# Editing a nanobody against PqqD

The target is coenzyme PQQ synthesis protein D (PqqD) from Zetaproteobacteria. The binder is a nanobody of 116 residues.

Target sequence: MALNMSDVVRRNPEIVHSDMDGETVMMSVNEGSYYGLNGVGSQIWELLEQEMSVDAICTELLGHFDVEEEQCRSEVLTFLEEMATSNVIEIA

Starting nanobody: QLQLVESGGGLVQAGGSLRLSCTASGSASMMGWFRQGPGKEREFVAVIRPSSGKTYYVDSVKGRFTISRDNAKNTLYLQMNSLKSEDTAVYYCAAIEGNGILFKYWGKGTRVTVSS

Predicted structure:
Amino acid sequence: MALNMSDVVRRNPEIVHSDMDGETVMMSVNEGSYYGLNGVGSQIWELLEQEMSVDAICTELLGHFDVEEEQCRSEVLTFLEEMATSNVIEIA
Amino acid sequence: QLQLVESGGGLVQAGGSLRLSCTASGSASMMGWFRQGPGKEREFVAVIRPSSGKTYYVDSVKGRFTISRDNAKNTLYLQMNSLKSEDTAVYYCAAIEGNGILFKYWGKGTRVTVSS
């Protein structure tokens, strides 16, 4: 699922999750599927306690990591698109 | 295609121990054990990230089960101690490959029966 920097995303409320010391294990109640997020994906998940635009997510992560801006945006988009495709997040 | 083959299931008395193995045909970014008891939904048991060795367990098995991995053999283990009748289930090995987030690859399962 393709996302734009201006898209607003939010957690799918049907996802149950557990924190694994900076990583996250998730279950979709509807689909019976299981997911695992690495450290970056877990940071994105934490930010989405409130819905946020893709651009705002990128800005927050750039403040936390010493990484090139274009690479950060590309990696964030890749993670968000994977999460949206898996129905872990929704476009608001 | 990552292939996963479980082994080590069987019949064991309550209070006993059993060790499950899962051989993977290649590398995984996260691996885990899941189980499905009779008439129940599949549930998470334990996961490990091979690169860091970080582990996580469902509360009902903490202190009794230990997940571990032999990276040289691409083999995942579940040491199950102090087994209870409620641990009776088919146990599945599952894995995430590469940069994905979905546990996409699943073994066929190995049956564990805990008798009184």
């Amino acid at each position: 699922m393709a996302l734009n920097m201006s898209d607003v995303v939010r957690r799918n409320p049907e996802i149950v999750h557990s924190d694994m010391d900076g990583e996250t294990v998730m279950m979709s109640v509807n689909e019976g599927s299981y997911y695992g997020l690495n450290g970056v994906g877990s940071q994105i998940w934490e930010l989405l306690e409130q819905e946020m635009s893709v651009d705002a997510i990128c800005t927050e992560l750039l403040g936390h990591f010493d990484v090139e801006e274009e690479q950060c945006r590309s990696e964030v988009l890749t993670f968000l698109e994977e999460m949206a495709t898996s129905n872990v997040i929704e476009i608001a | 295609q990552l292939q996963l083959v479980e082994s080590g299931g069987g019949l064991v008395q309550a209070g006993g121990s059993l060790r499950l193995s899962c051989t993977a045909s290649g590398s995984a970014s996260m691996m885990g054990w899941f189980r499905q008891g009779p008439g129940k939904e599949r549930e998470f048991v334990a996961v490990i990230r091979p690169s860091s060795g970080k582990t996580y367990y469902v509360d009902s098995v903490k202190g009794r089960f230990t997940i571990s991995r032999d990276n040289a053999k691409n083999t995942l283990y579940l040491q199950m101690n102090s087994l209870k009748s409620e641990d009776t289930a088919v146990y599945y090995c599952a894995a995430i490959e590469g940069n994905g987030i979905l546990f996409k690859y699943w073994g066929k399962g190995t049956r564990v029966t805990v008798s009184s």

Residues are numbered sequentially along each chain, without an antibody numbering scheme. The site on the target includes a stretch from Ser18 to Val25, a strand from Ser33 to Leu37, and a helix bearing Glu82 and Met83. Every structure here is predicted, and every binding outcome is inferred from those predictions rather than measured.

Each mutant is built on, and compared with, the best design so far, called the parent sequence.

## 1. Arginine in place of Met30

Met30, in the binder's CDR1 loop, only grazes target Glu23 and Gly36. Relative to the parent sequence, this mutant is predicted to bind far worse. No reliable complex emerges. Despite the acidic neighbor, a long, charged side chain may be hard to accommodate here.

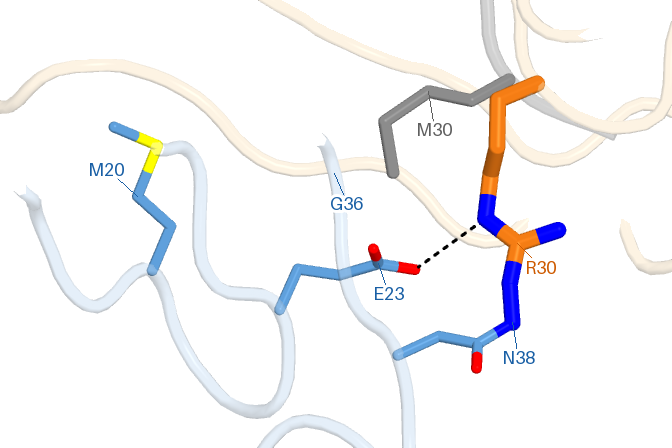
Arginine in place of Met30 near target Met20, Glu23 and Gly36, with the old side chain gray, the new one orange and target residues blue. These views use one predicted model apiece and draw its polar contacts as dashes; only those that persist from model to model count as bonds in the text.

## 2. Phenylalanine in place of Met30, serine in place of Lys54

Both old residues make slight contact, Met30 with target Glu23 and Gly36, and Lys54, in CDR2, with target Asp21. Compared with the parent sequence, computed binding is judged worse. The binder's placement is uncertain, and neither edit can be blamed alone.

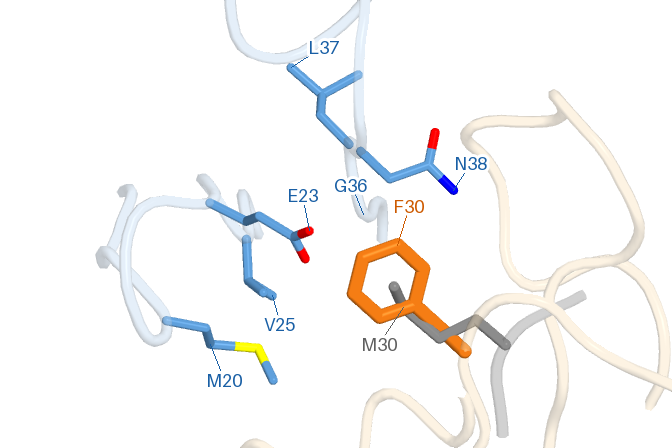
Phenylalanine in place of Met30, with target Met20, Glu23, Gly36 and Leu37.

## 3. Asparagine in place of Ile96, serine in place of Ile101, methionine in place of Leu102

These residues lie in CDR3. Ile96 rests on target Gly36 and Leu102 on target Tyr35. Ile101 nestles among target Tyr35, Leu37, Glu82 and Met83, and shares a backbone hydrogen bond with Gly36. Together, the edits strongly disfavor predicted binding. No dependable pose results, plausibly because two hydrophobic contact residues turn polar.

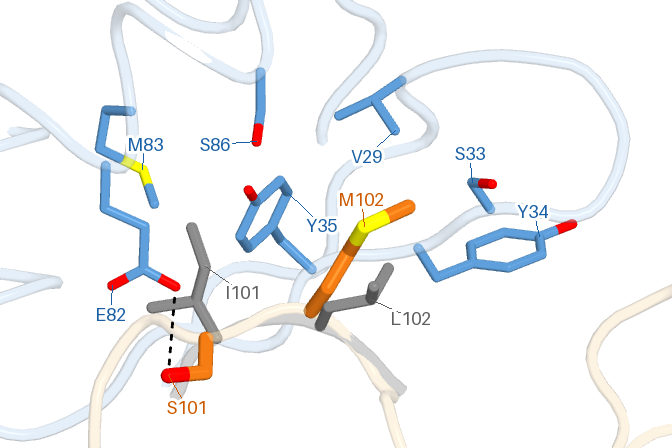
Serine in place of Ile101 and methionine in place of Leu102, with target Tyr35, Glu82 and Met83.

## 4. Asparagine in place of Ile96

Only the residue lying against target Gly36 changes now. In the prediction, this appears to impair binding severely, so one edit of the previous three suffices for a large loss. The new contacts are unresolved. Glycine leaves the strand's surface open, and a polar amide probably covers it poorly.

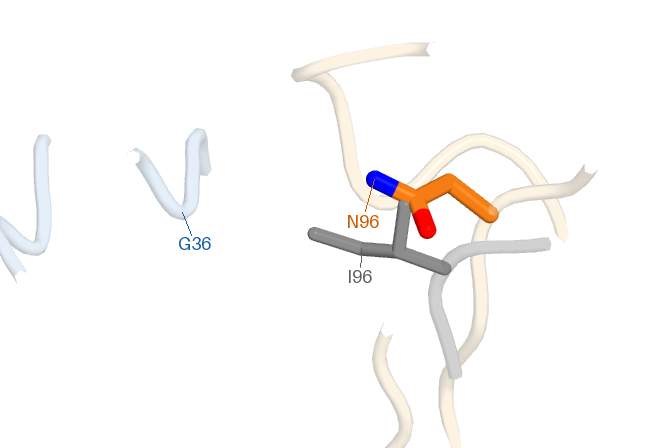
Asparagine in place of Ile96, beside target Gly36.

## 5. Serine in place of Tyr56

Tyr56, just after CDR2, leans on target Met20. The mutant is expected to be about as effective a binder as the parent sequence, which is retained. Serine still touches Met20 and hydrogen bonds to its backbone, while binder Lys54 gains contact with target Glu23. These additions may offset the missing ring.

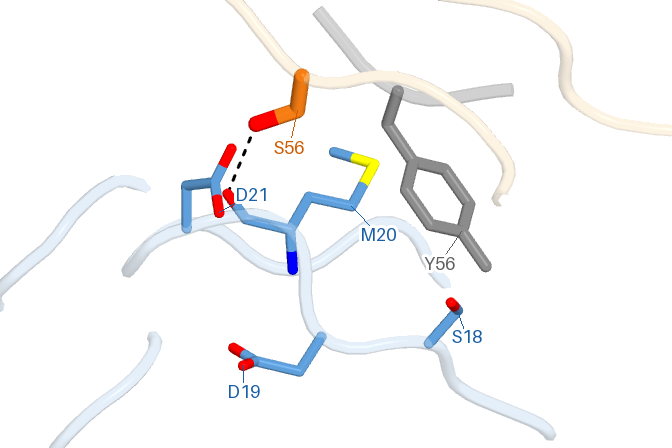
Serine in place of Tyr56, with target Ser18, Asp19, Met20 and Asp21.

## 6. Serine in place of Arg49 and Lys54, glutamate in place of Leu102

Arg49, in CDR2, forms a salt bridge with target Glu23 and touches target Asn38. Lys54 brushes target Asp21, and Leu102 lies on target Tyr35. The edits leave modelled binding about the same and are not kept. Ser49 scarcely reaches Glu23 and Ser54 has no lasting contact, but Glu102 still lies on Tyr35. In this combination, the salt bridge seems dispensable.

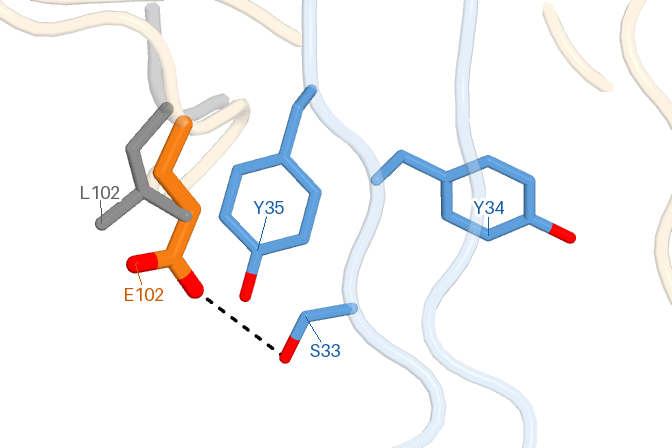
Glutamate in place of Leu102, with target Ser33, Tyr34 and Tyr35.

## 7. Tyrosine in place of Ile96 and Phe103

Ile96 covers target Gly36. Phe103 sits against target Tyr34 and Tyr35, its backbone hydrogen bonded to that of Tyr34. Relative to the parent sequence, the mutant is predicted to bind far worse. It has no trustworthy pose. Extra bulk at 96 or a buried hydroxyl at 103 could each disturb the fit along the strand.

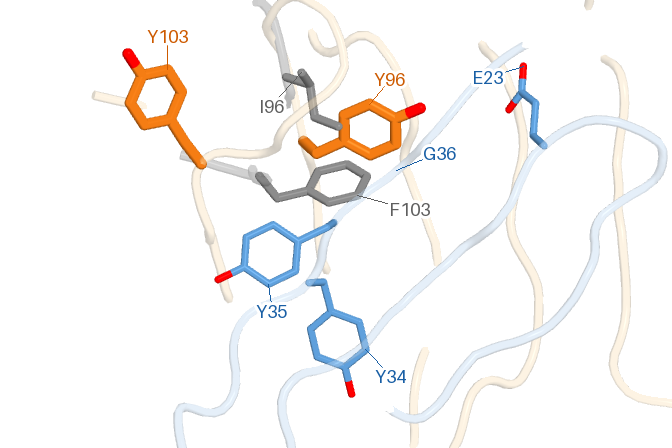
Tyrosine in place of Ile96 and Phe103, with target Glu23, Tyr34, Tyr35 and Gly36.

## 8. Histidine in place of Arg49, tyrosine in place of Ile96

Arg49 pairs with target Glu23, and Ile96 meets target Gly36. Set against the parent sequence, computed binding is judged much worse. The complex is again uncertain. This mutant and the previous one share Tyr96, which casts suspicion on the large ring without isolating it.

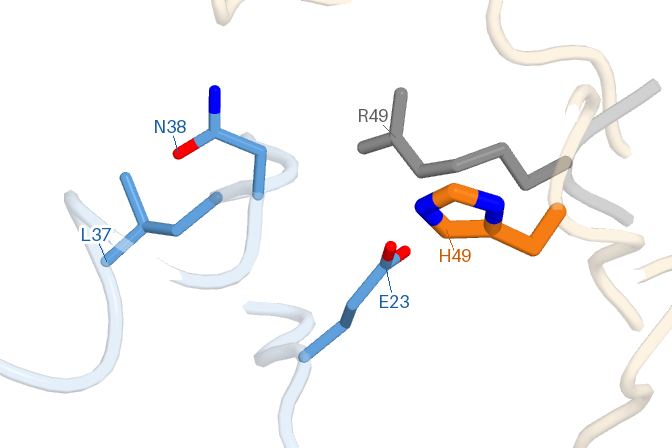
Histidine in place of Arg49, laid onto the earlier design's pose, with target Glu23, Leu37 and Asn38.

## 9. Glycine in place of Met30, histidine in place of Ile101

Met30 lightly touches target Glu23 and Gly36, while Ile101 fills the space between the target's strand and helix. This pair of edits heavily disfavors binding in the model. No clear arrangement is found. Glycine may loosen CDR1, and histidine may be too polar for a largely hydrophobic pocket.

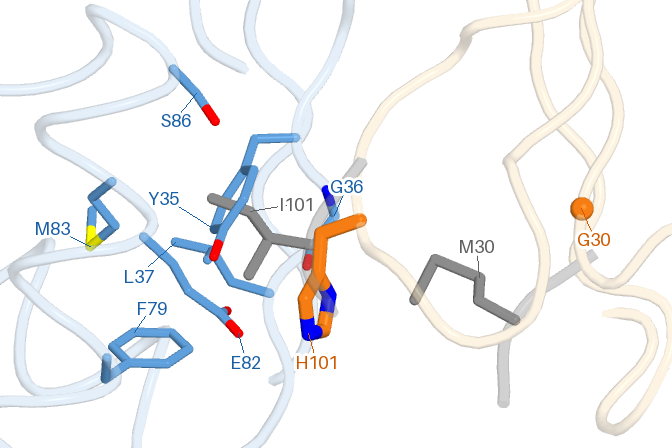
Glycine in place of Met30 and histidine in place of Ile101, with target Tyr35, Leu37, Glu82 and Met83.

## 10. Tyrosine in place of Arg49, valine in place of Ile101, isoleucine in place of Leu102

Arg49 bridges to target Glu23, Ile101 occupies the pocket by target Met83, and Leu102 touches target Tyr35. The edits appear to impair predicted binding greatly. Without a reliable pose, the cause stays open: valine might underfill the pocket, or either of the other new residues might fit badly.

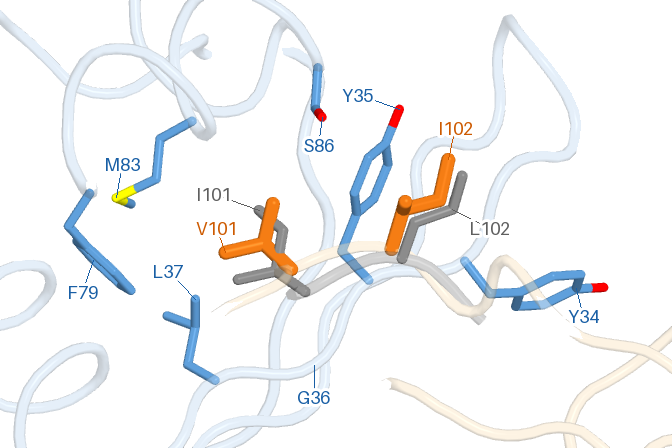
Valine in place of Ile101 and isoleucine in place of Leu102, with target Tyr35, Leu37, Phe79 and Met83.

## 11. Alanine in place of Ile96

The side chain over target Gly36 stays nonpolar but shrinks. The mutant is expected to be a far weaker binder than the parent sequence. Its contacts cannot be assigned. Taken with the asparagine and tyrosine mutants, it suggests that this position needs both the size and the hydrophobicity of isoleucine.

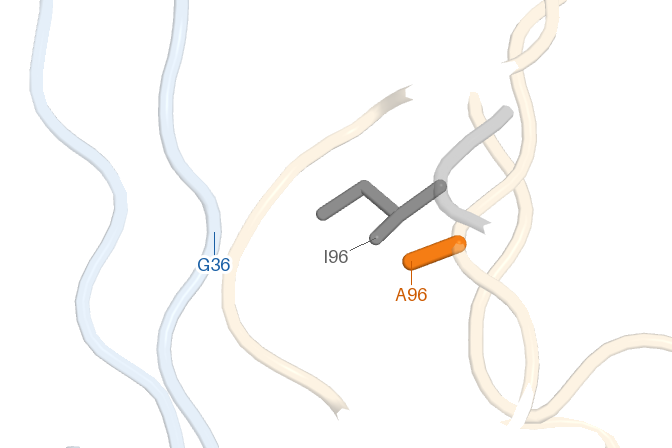
Alanine in place of Ile96, beside target Gly36.

## 12. Histidine in place of Phe103

Phe103 lies against target Tyr34 and Tyr35. The edit makes computed binding much weaker. No convincing complex forms, and a smaller, more polar ring is probably a poor partner for the two tyrosines.

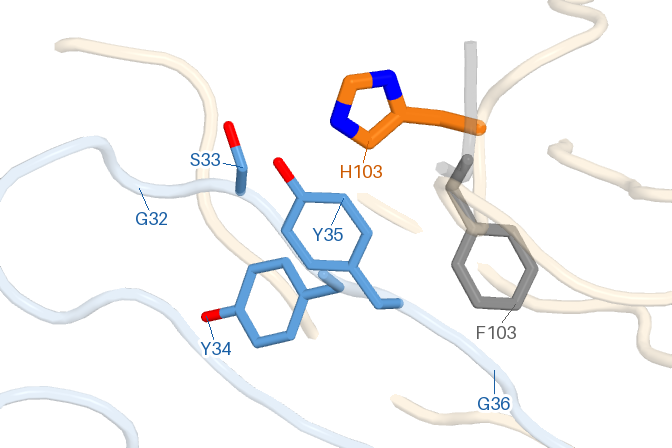
Histidine in place of Phe103, with target Ser33, Tyr34, Tyr35 and Gly36.

## 13. Serine in place of Arg49 and Lys54

Arg49 holds the salt bridge to target Glu23, and Lys54 skims target Asp21. Relative to the parent sequence, the mutant is predicted to bind worse, and its pose is unsettled. Mutant 6 differs only by having Glu102 and holds level, so that glutamate seems to compensate in this background. Its contacts do not explain how.

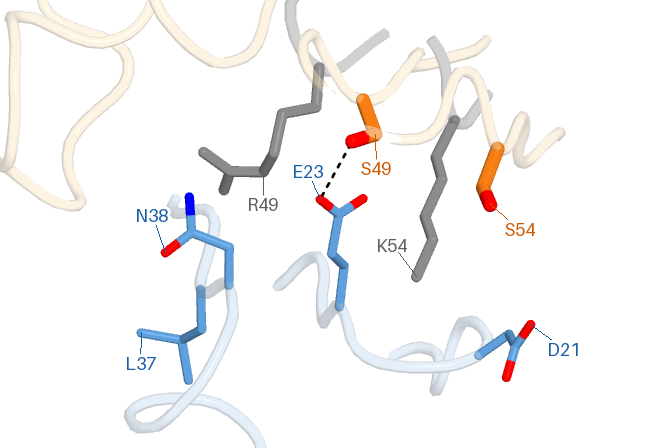
Serine in place of Arg49 and Lys54, with target Asp21, Glu23 and Asn38.

## 14. Phenylalanine in place of Met30, serine in place of Arg49, glutamate in place of Leu102

Met30 grazes target Glu23 and Gly36, Arg49 pairs with that same glutamate, and Leu102 rests on target Tyr35. Compared with the parent sequence, still the starting nanobody, modelled binding is judged better. All three edits are carried forward.

Phe30 presses against target Glu23, Gly36 and Leu37, Ser49 hydrogen bonds to Glu23, and Glu102 keeps the Tyr35 contact. Binder Arg42 stops packing against target Tyr34. Phe30 is part of a predicted loss in mutant 2, where Arg49 remains, so the small serine may make room for the ring. Glu102 may also contribute.

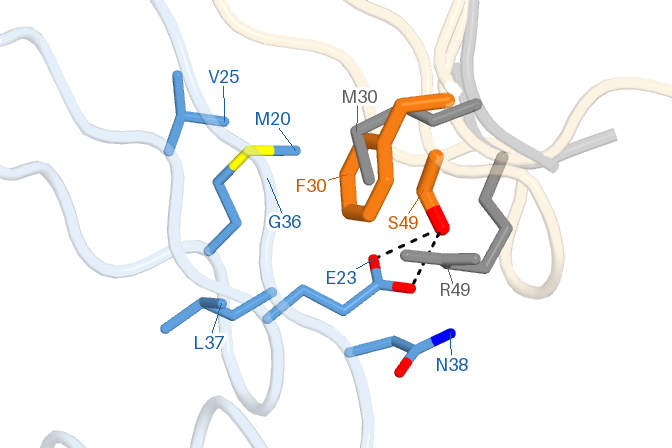
Phenylalanine in place of Met30 and serine in place of Arg49, with target Glu23, Gly36, Leu37 and Asn38.

## 15. Serine in place of Lys54, arginine in place of Gly100

In the new parent sequence, Lys54 lies against target Asp21, and Gly100 in CDR3 just reaches target Gly36 and Glu82. The two edits favor predicted binding, and both are kept. Arg100 lies along Glu82 and forms a salt bridge with it, whereas Ser54 only brushes Asp21. The new charge pair is a plausible cause, though neither edit is tested alone.

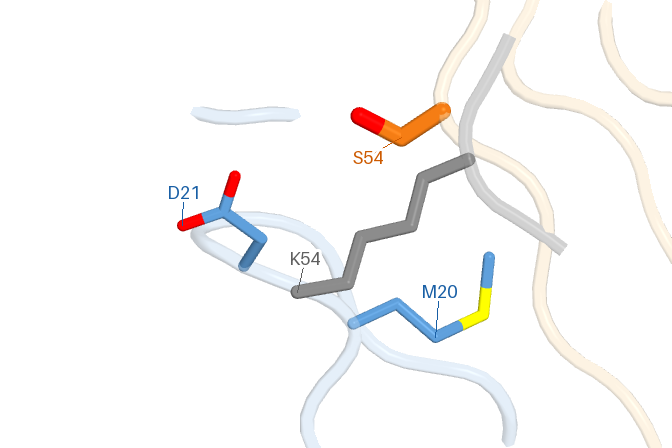
Serine in place of Lys54, with target Met20 and Asp21.

## 16. Valine in place of Pro50

Pro50, in CDR2, makes marginal contact with target Glu23. The edit appears to improve computed binding and joins the parent sequence. Valine has no persistent target contact itself. Elsewhere, binder Phe30 gains contact with target Met20 and binder Tyr56 with target Val25, while binder Arg42 loses its hydrogen bond to the backbone of target Gly32. Removing proline's constraint may let the neighboring residues settle closer.

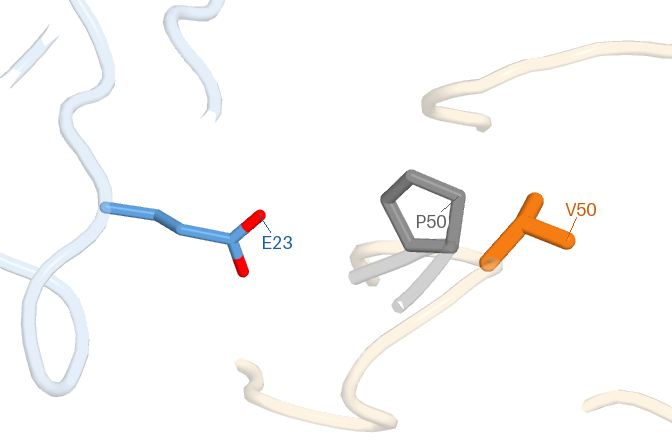
Valine in place of Pro50, near target Glu23.

## 17. Glycine in place of Asn99

Asn99, in CDR3, has no stable contact with the target. The mutant is predicted to be a roughly equal binder, and the parent sequence stands. Glycine makes no stable contact either, although binder Ile96 now touches target Tyr35. The side chain at 99 probably matters little.

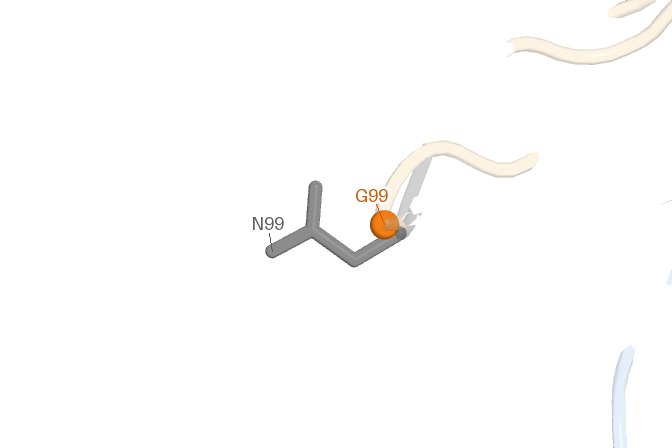
Glycine in place of Asn99, with no target residue near enough to draw.

## 18. Histidine in place of Arg100, phenylalanine in place of Ile101

Arg100 pairs with target Glu82, and Ile101 sits among target Tyr35, Leu37, Glu82 and Met83. The edits make modelled binding weaker and are not kept. His100 offers Glu82 a hydrogen bond instead of a salt bridge. Phe101 retains the old contacts and also reaches target Met26 and Val88. Binder Arg42 gains a backbone hydrogen bond to target Tyr34, while binder Val47 leaves target Val25. The lost charge pair or a shift forced by the larger ring could outweigh the added contacts.

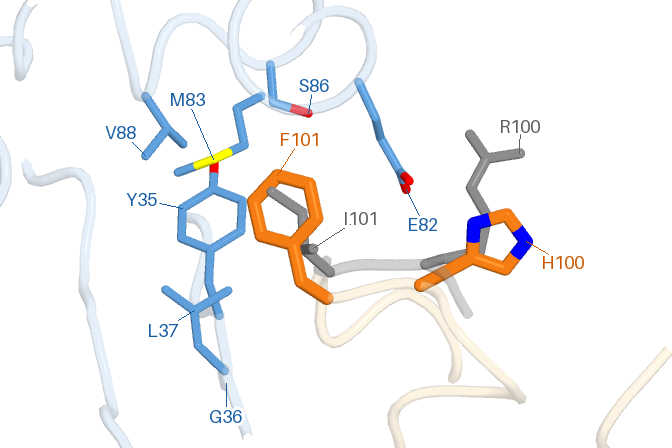
Histidine in place of Arg100 and phenylalanine in place of Ile101, with target Tyr35, Glu82, Met83 and Val88.

## What this target wants from a binder

The best design is mutant 16, predicted to bind far better than the starting nanobody. It carries Phe30, Ser49, Val50, Ser54, Arg100 and Glu102.

Final sequence: QLQLVESGGGLVQAGGSLRLSCTASGSASFMGWFRQGPGKEREFVAVISVSSGSTYYVDSVKGRFTISRDNAKNTLYLQMNSLKSEDTAVYYCAAIEGNRIEFKYWGKGTRVTVSS

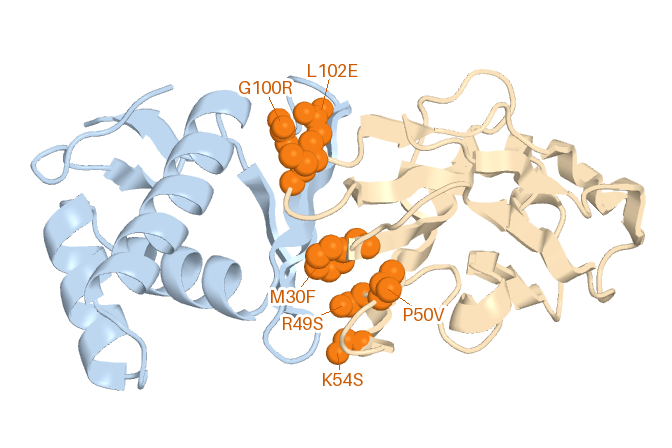
The whole final complex, with the target pale blue, the binder pale orange and side chains that differ from the start as orange spheres.

The predictions favor a CDR3 that pairs its backbone with target Tyr34 and Gly36 and supplies well-fitted hydrophobic side chains. Binder Ile96 covers target Gly36, binder Ile101 fills the pocket between strand and helix, and binder Phe103 meets target Tyr34 and Tyr35. Framework residues Phe34 and Phe44 of the binder also touch target Tyr34, though they are untested.

Around this core, the favored combinations put an aromatic ring at binder position 30, a small hydrogen-bonding residue at 49 facing target Glu23, arginine at 100 facing target Glu82, and glutamate at 102 on target Tyr35. Valine is preferred to proline at 50, apparently indirectly, while 56 tolerates serine and 99 tolerates glycine.

The predictions argue against arginine at 30, a small or polar residue at 96, and histidine at 103. Every mutant that puts tyrosine at 96 or replaces Ile101 also fares worse, though always alongside other edits. Positions 30, 49 and 102 are best considered together, since the same edit can accompany a predicted gain or loss depending on its partners.